# A nanobody against a Lin1244/Lin1753 domain protein

The surface we want to cover has three parts: a helical face, a patch of strands, and loops beside them. It belongs to a Lin1244/Lin1753 domain-containing protein from Bacteroidales, and our sequence may be just one domain of it.

The target: MKKDAFYFPHDSNAKDDPKCVLLIDQLGCEGYGIYWILIEILREQPEYSYPIALLPSLAKRYGTTAKKFEDVIFKYCLFKIVDTSKGKYFYSNSLIDHICNQRNRLK

The starting nanobody: QVQLQESGGGLVQAGGSLRLTCALSERTASPVILGWFRQPPGKEREFVASLLTWIGGTHYTDSVKGRFTISRDNAENTLYLQMNSLKTEDTAVYYCAAADSSEYERPEAYDYWGQGTQVTVSS

Modelled complex:
């Protein structure tokens, strides 16, 4: 087990990404923390995607507002919304691409 | 890895329908995204629709929402584009494409392309 420094899967230049710079400028460290919480949650999902309808419950679990979660998901172009037969889901391009690269490398 | 061949194009009157078919000759892992693009006369190739294979979700360019439907037959390795309520502005060469990344809108993100099928909508 190893948790010494913050380790998380993201683009190698995430801190320099204008979308992340804007997020930090407007929502501070809490916004950036919410971003990585969302990435970790998506990583745990079988399809690496999560229902928009469950955001209020999710925000309550992490002690913040549904609005802050929604702002991070909708306002900074860090996530994409997709229509599925089960409703609207969000996902992260960087996470999906990372997972696909891992699978292609192992094959 | 993936070879793509479009079919089903042709001449149709405005208000009509066409179904485009893209046969995928798959030999290895499934692509991350499947998409349709079009190139109108004298213009650059533009995004039409995509299917995100990991979740079965779809994206459409605004001008075709409600009129076009992207779908896939998993058993036949075939991608479809059902085009209803066709307009003269839909005249273009239509291309199917596939990518091993999740960027669905930019043609540069797609690794594999078909040769195209002409769709012509007359008024």
């Amino acid at each position: 087990m190893k948790k010494d420094a913050f380790y998380f899967p993201h683009d190698s230049n995430a801190k320099d990404d204008p979308k992340c710079v804007l997020l930090i400028d407007q929502l501070g460290c809490e916004g950036y923390g919410i971003y990585w919480i969302l990435i970790e949650i998506l990583r745990e999902q079988p399809e690496y995607s999560y229902p928009i309808a469950l955001l209020p419950s999710l925000a309550k679990r992490y002690g913040t507002t549904a609005k802050k979660f929604e702002d991070v998901i909708f306002k900074y172009c860090l996530f994409k919304i997709v229509d599925t037969s089960k409703g609207k889901y969000f996902y992260s391009n960087s996470l999906i691409d990372h997972i696909c690269n891992q699978r292609n490398r192992l094959k | 890895q993936v070879q793509l061949q479009e079919s089903g194009g042709g001449l149709v009157q405005a208000g009509g329908s066409l179904r485009l078919t893209c046969a995928l000759s798959e030999r290895t892992a499934s692509p991350v995204i499947l998409g349709w693009f079009r190139q109108p006369p004298g213009k650059e190739r533009e995004f039409v629709a995509s299917l995100l294979t990991w979740i079965g979700g779809t994206h459409y360019t605004d001008s075709v929402k409600g009129r076009f439907t992207i779908s896939r037959d998993n058993a036949e390795n075939t991608l479809y584009l059902q085009m209803n309520s066709l307009k003269t502005e839909d005249t273009a060469v239509y291309y199917c494409a596939a990518a091993d990344s999740s960027e669905y809108e930019r043609p540069e993100a797609y690794d594999y392309w078909g040769q195209g099928t002409q769709v012509t909508v007359s008024s």

Numbering runs sequentially along each chain, with no antibody scheme, and every mutation is in the nanobody. All structures and binding effects here are computed rather than measured, so they may be mistaken.

## CDR2 against the strands and loops

We begin with Trp54Leu. The tryptophan rests on the target's Tyr91 and Ile96, and hydrogen-bonds to Ser49 and the backbone of Glu47. The calculation disfavors this candidate. Leucine finds the target's Tyr48, Ile96, Ile99 and Cys100, but both hydrogen bonds disappear and neighboring contacts shift. Hydrophobic contact alone probably cannot replace a broad ring that also donates a hydrogen bond.

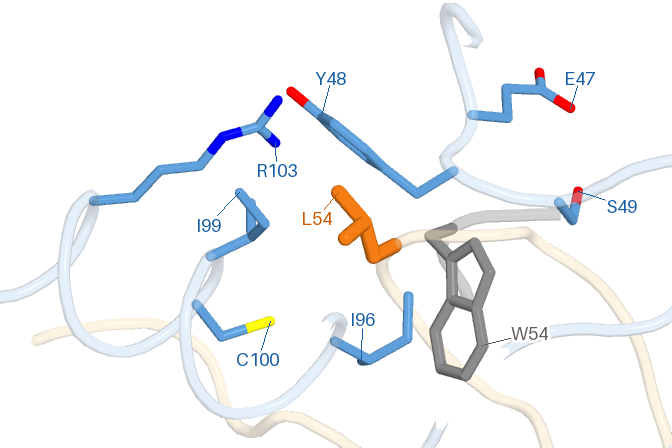
Trp54Leu near the target's Glu47, Tyr48 and Ile96, with the old side chain gray, the new one orange and target residues blue. Each close-up shows one of several predicted models, with close polar atoms joined by dashes; the text follows the consensus of the predictions, so the two can differ.

Next comes Ile55Leu with Asp100Phe. The isoleucine lies against the target's Thr84 and Tyr89, while the aspartate, in CDR3, only grazes its Cys100 and Asn104. Together they are predicted to destabilize the complex. Leucine meets the target's Glu47, Ser49 and Thr84 but leaves Tyr89, and the nanobody's Trp54 loses its bond to Ser49. Phenylalanine hardly reaches the target, so it may be left exposed. Either mutation could be responsible.

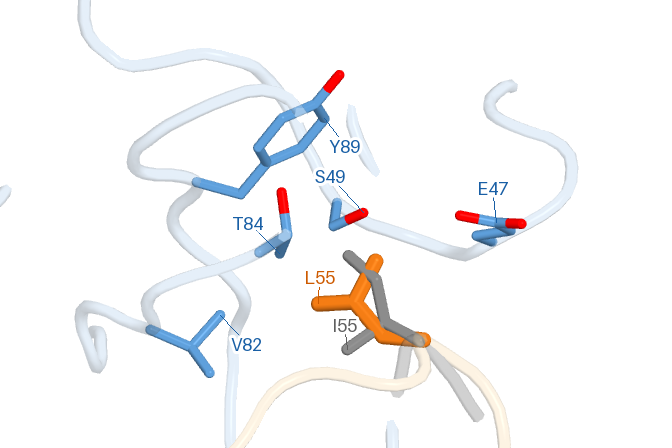
Ile55Leu among the target's Glu47, Ser49, Thr84 and Tyr89.

Leu52Val shortens a side chain that sits on the target's Val82 and Tyr91. This is strongly disfavored by the calculation, and no reliable binding arrangement emerges. Valine presumably lacks the reach to cover both residues.

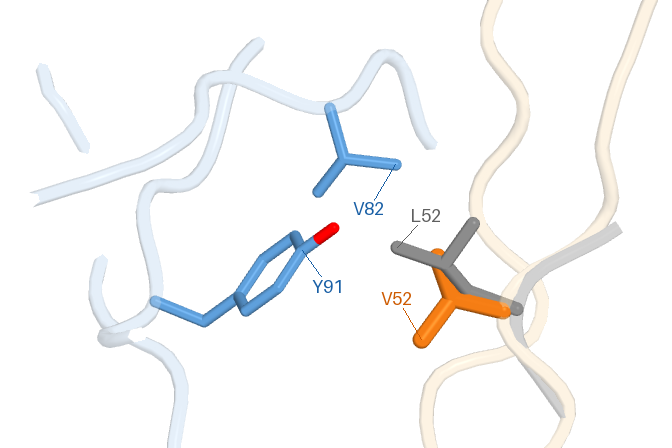
Leu52Val beside the target's Val82 and Tyr91.

Now consider Thr58Pro, at a residue whose backbone hydrogen-bonds to the backbone of the target's Asp83. The prediction is a large destabilization, with no trustworthy model of the complex. Proline has no amide hydrogen and restricts the chain, either of which could spoil that pairing.

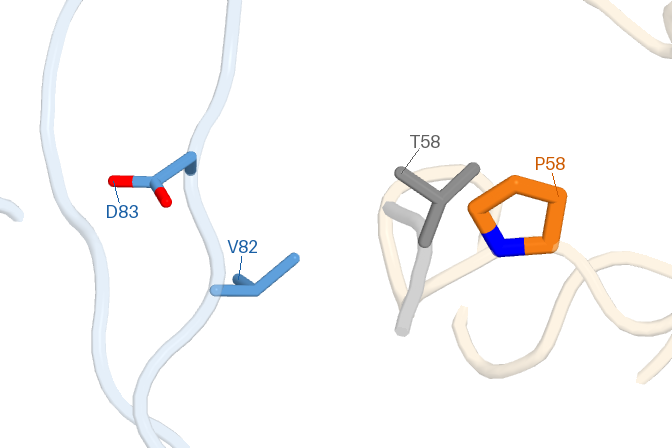
Thr58Pro next to the target's Val82 and Asp83.

Trp54Tyr arrives with Glu103Tyr, replacing the ring on the target's Tyr91 and Ile96 and a glutamate that brushes its Asn93. The calculation heavily disfavors the pair and cannot place it with confidence. Tyrosine may match tryptophan's shape and bonding geometry poorly, though the second mutation clouds that inference.

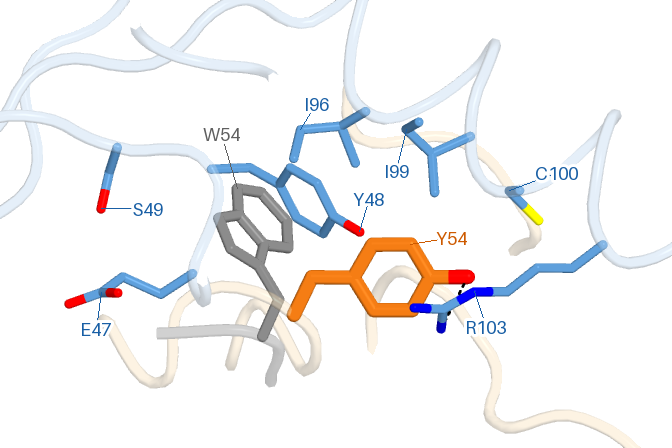
Trp54Tyr near the target's Glu47, Ser49 and Ile96.

Ile55His and Asp100His alter the contact with the target's Thr84 and Tyr89 and the faint one with its Cys100 and Asn104. This candidate is predicted to destabilize the complex severely, and its placement is uncertain. A rigid, polar ring may suit position 55 badly, but we cannot separate the two histidines.

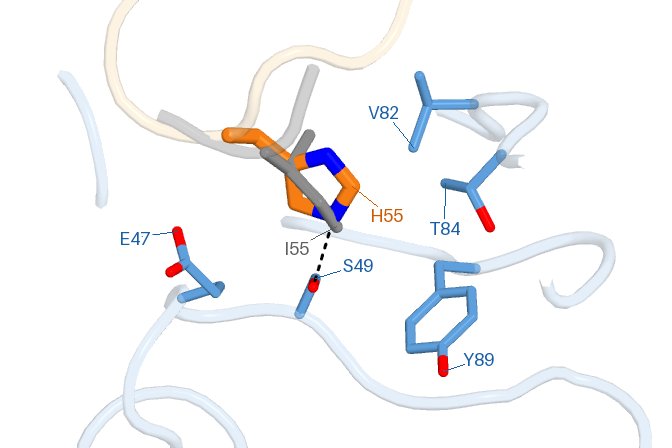
Ile55His with the target's Val82, Thr84 and Tyr89.

## CDR3 at the helical face

Ser102Glu changes a well-connected residue: the serine hydrogen-bonds to the target's Asn93 and Asp97 and touches Ile96. It is sharply disfavored by the calculation, which offers no convincing complex. Glutamate probably crowds a tight site while bringing negative charge up to Asp97.

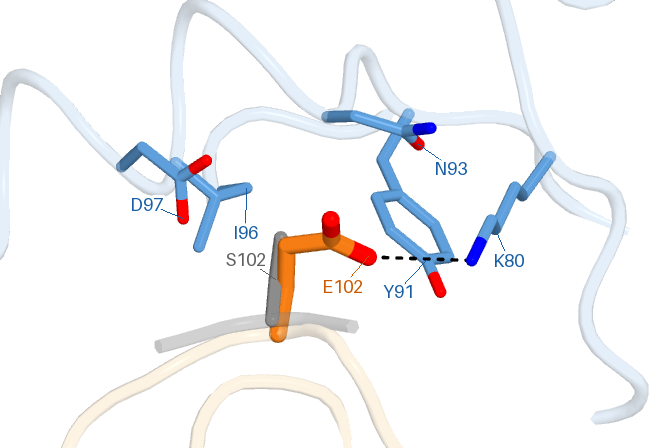
Ser102Glu facing the target's Asn93, Ile96 and Asp97.

Ser101Ala and Tyr104His replace residues that only skim the target's Asp97 and Tyr91, respectively. Predicted stability is essentially unchanged. The new side chains make equally light contact, which may explain the indifference, although the nanobody's Glu103 gains a salt bridge to the target's Lys80. The starting sequence remains the best design so far.

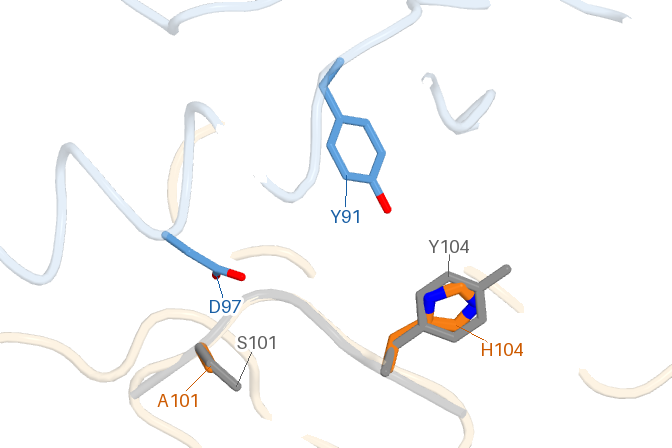
Tyr104His and Ser101Ala with the target's Tyr91 and Asp97.

## Where strands, loops and helix meet

Ile55Met replaces only the isoleucine on the target's Thr84 and Tyr89. The calculation favors it. Methionine keeps Tyr89 and trades Thr84 for Glu47, Ser49 and Val82, even as the nanobody's Trp54 gives up its bond to Ser49. A flexible, unbranched chain seems better able to span the target's loop and strands. We carry Met55 forward.

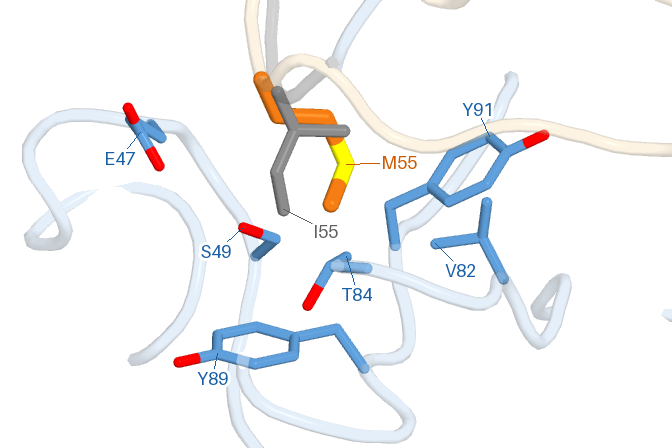
Ile55Met among the target's Glu47, Ser49, Val82 and Tyr89.

On that background we try Gly57Pro with Ser102Asp. The glycine lightly touches the target's Val82, Asp83 and Thr84, and the serine bonds to its Asn93 and Asp97. A major destabilization is predicted, with no dependable arrangement. Proline could distort CDR2, and aspartate again puts an acid near the target's Asp97; either might suffice.

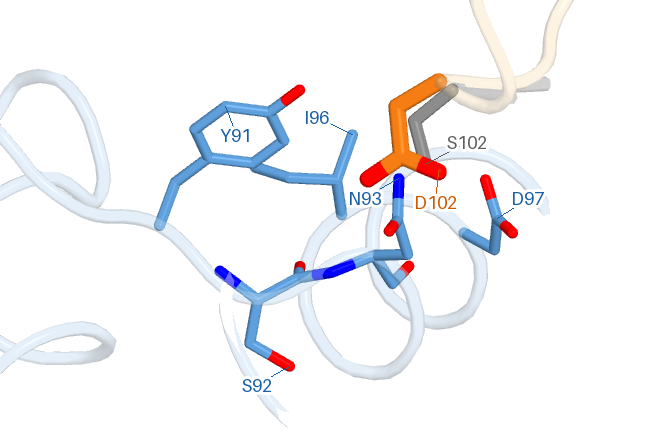
Ser102Asp, overlaid on the earlier design's pose, near the target's Asn93, Ile96 and Asp97.

Leu52Val returns with Trp54Phe. Both original residues contact the target's Tyr91, with leucine also on Val82 and tryptophan on Ile96 and the Glu47 backbone. The pair is strongly disfavored by the calculation, and its position is unresolved. Phenylalanine cannot donate tryptophan's hydrogen bond, but valine already does comparable harm alone, so we learn little about the ring.

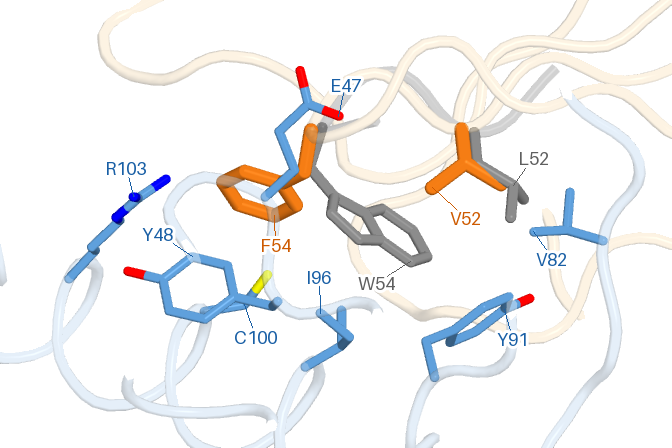
Trp54Phe and Leu52Val with the target's Glu47, Val82, Tyr91 and Ile96.

Leu52Arg and Ser102Gly change the leucine on the target's Val82 and Tyr91 and the serine bonded to its Asn93 and Asp97. They are predicted to destabilize the complex greatly, leaving no credible model. Burying arginine's charge on a hydrophobic patch is a plausible cause, although this candidate cannot clear the glycine.

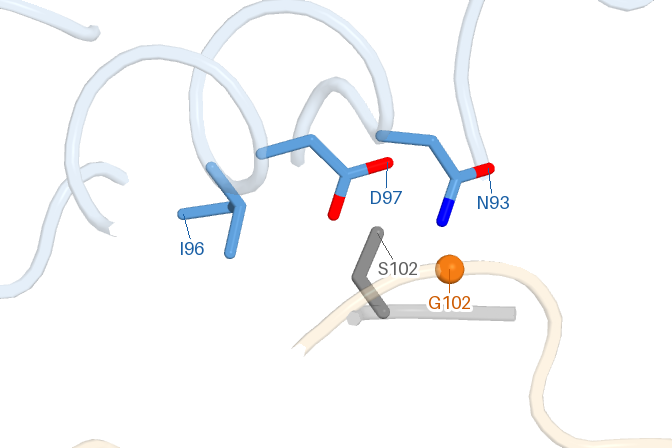
Ser102Gly, overlaid on the earlier design's pose, beside the target's Asn93, Ile96 and Asp97.

Gly57His adds a side chain where the nanobody skirts the target's Val82, Asp83 and Thr84. The calculation disfavors it by a wide margin and settles on no reliable complex. The loop may need glycine's small size or its backbone freedom, which would also fit the proline result.

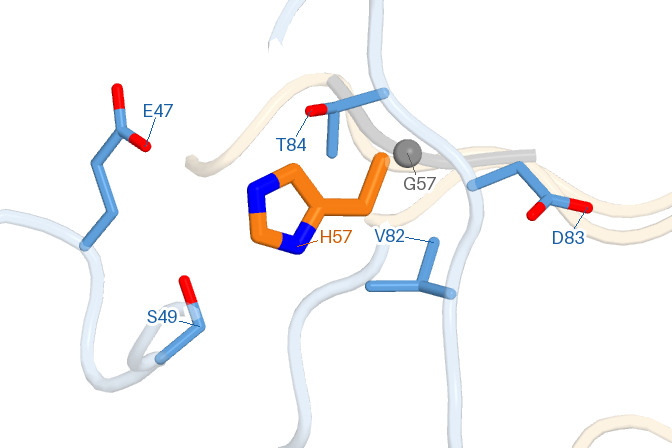
Gly57His near the target's Val82, Asp83 and Thr84.

## CDR1 and the helix

Val32Trp enlarges a residue whose one partner is the target's Cys100. This mutation is predicted to stabilize the complex. Tryptophan spreads over the target's Ile96, Ile99, Cys100 and Arg103, probably burying helical surface that valine leaves open. Trp32 joins Met55 in the best design so far.

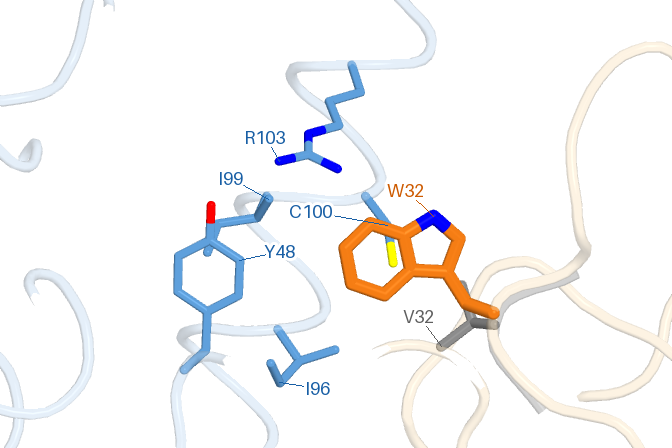
Val32Trp against the target's Ile96, Ile99, Cys100 and Arg103.

## Around the target's Tyr91

Now we pair His59Val with Ser102Gly. In the best design so far, the histidine touches the target's Val82 and hydrogen-bonds to Tyr91, while the serine still bonds to Asn93 and Asp97. This candidate is favored by the calculation, and both mutations stay. Valine keeps the Val82 contact, and glycine's backbone bonds to Tyr91 and Asn93. The nanobody's Glu103 also loses a close approach to the like-charged Asp97 of the target.

Removing the serine side chain may let CDR3 settle differently, but neither mutation can claim the credit alone. The result does point toward Arg52 as the trouble in the earlier glycine candidate.

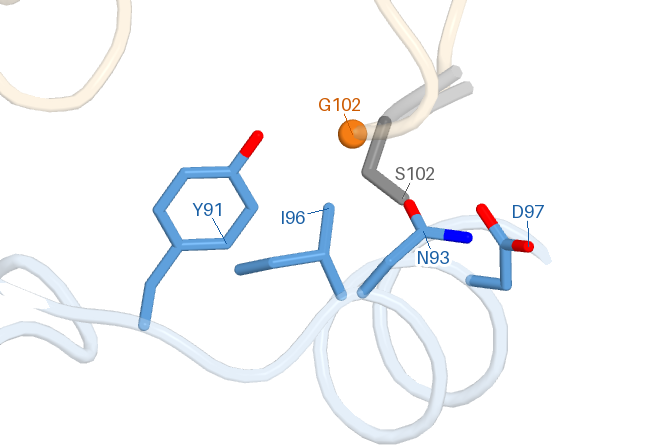
Ser102Gly with the target's Tyr91, Asn93, Ile96 and Asp97.

Trp54Pro removes the ring that lies on the target's Glu47, Tyr91 and Ile96 and bonds to the Glu47 backbone. We get a large predicted destabilization and no confident placement. Proline supplies neither the surface nor the hydrogen bond, and may also bend the loop.

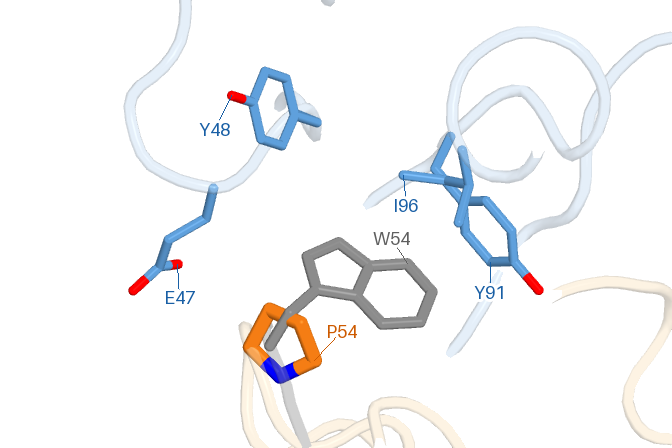
Trp54Pro, overlaid on the earlier design's pose, near the target's Glu47, Tyr91 and Ile96.

## What this surface asks of a binder

The best design overall carries Val32Trp, Ile55Met, His59Val and Ser102Gly. The calculation favors it far above the starting nanobody and models its interface with confidence.

Its sequence: QVQLQESGGGLVQAGGSLRLTCALSERTASPWILGWFRQPPGKEREFVASLLTWMGGTVYTDSVKGRFTISRDNAENTLYLQMNSLKTEDTAVYYCAAADSGEYERPEAYDYWGQGTQVTVSS

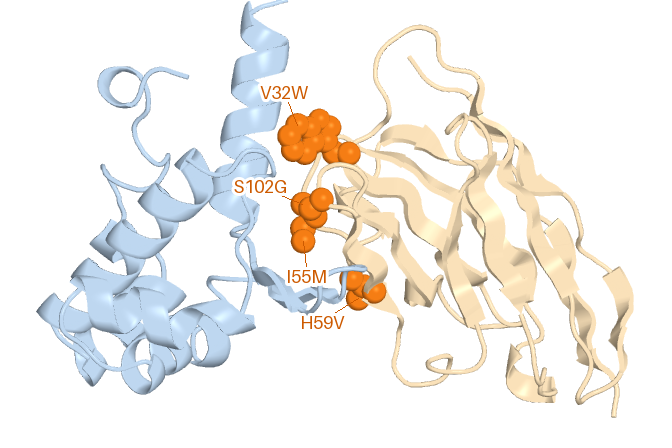
The final complex, with the target pale blue, the nanobody pale orange and side chains that differ from the start as orange spheres.

The predictions favor broad hydrophobic coverage held in place by a few hydrogen bonds. On the helix, that means a large aromatic side chain at nanobody position 32, covering the target's Ile96 through Arg103. In CDR2, they favor leucine at 52 on the target's Val82 and Tyr91, tryptophan at 54 bonded to its Glu47 backbone, and flexible methionine at 55 reaching from its Ser49 to Tyr89. Position 57 is best left as glycine, and 58 needs a backbone able to pair with the target's Asp83.

In CDR3, the models prefer a small, uncharged residue at 102, with glycine favored alongside Val59 in CDR2. The nanobody's Glu103 adds a salt bridge to the target's Lys80, while positions 101 and 104 look tolerant in the one pairing tried. The predictions argue against shortening Leu52, replacing Trp54, putting proline or extra bulk around positions 57 and 58, and placing an acid at 102 opposite the target's Asp97.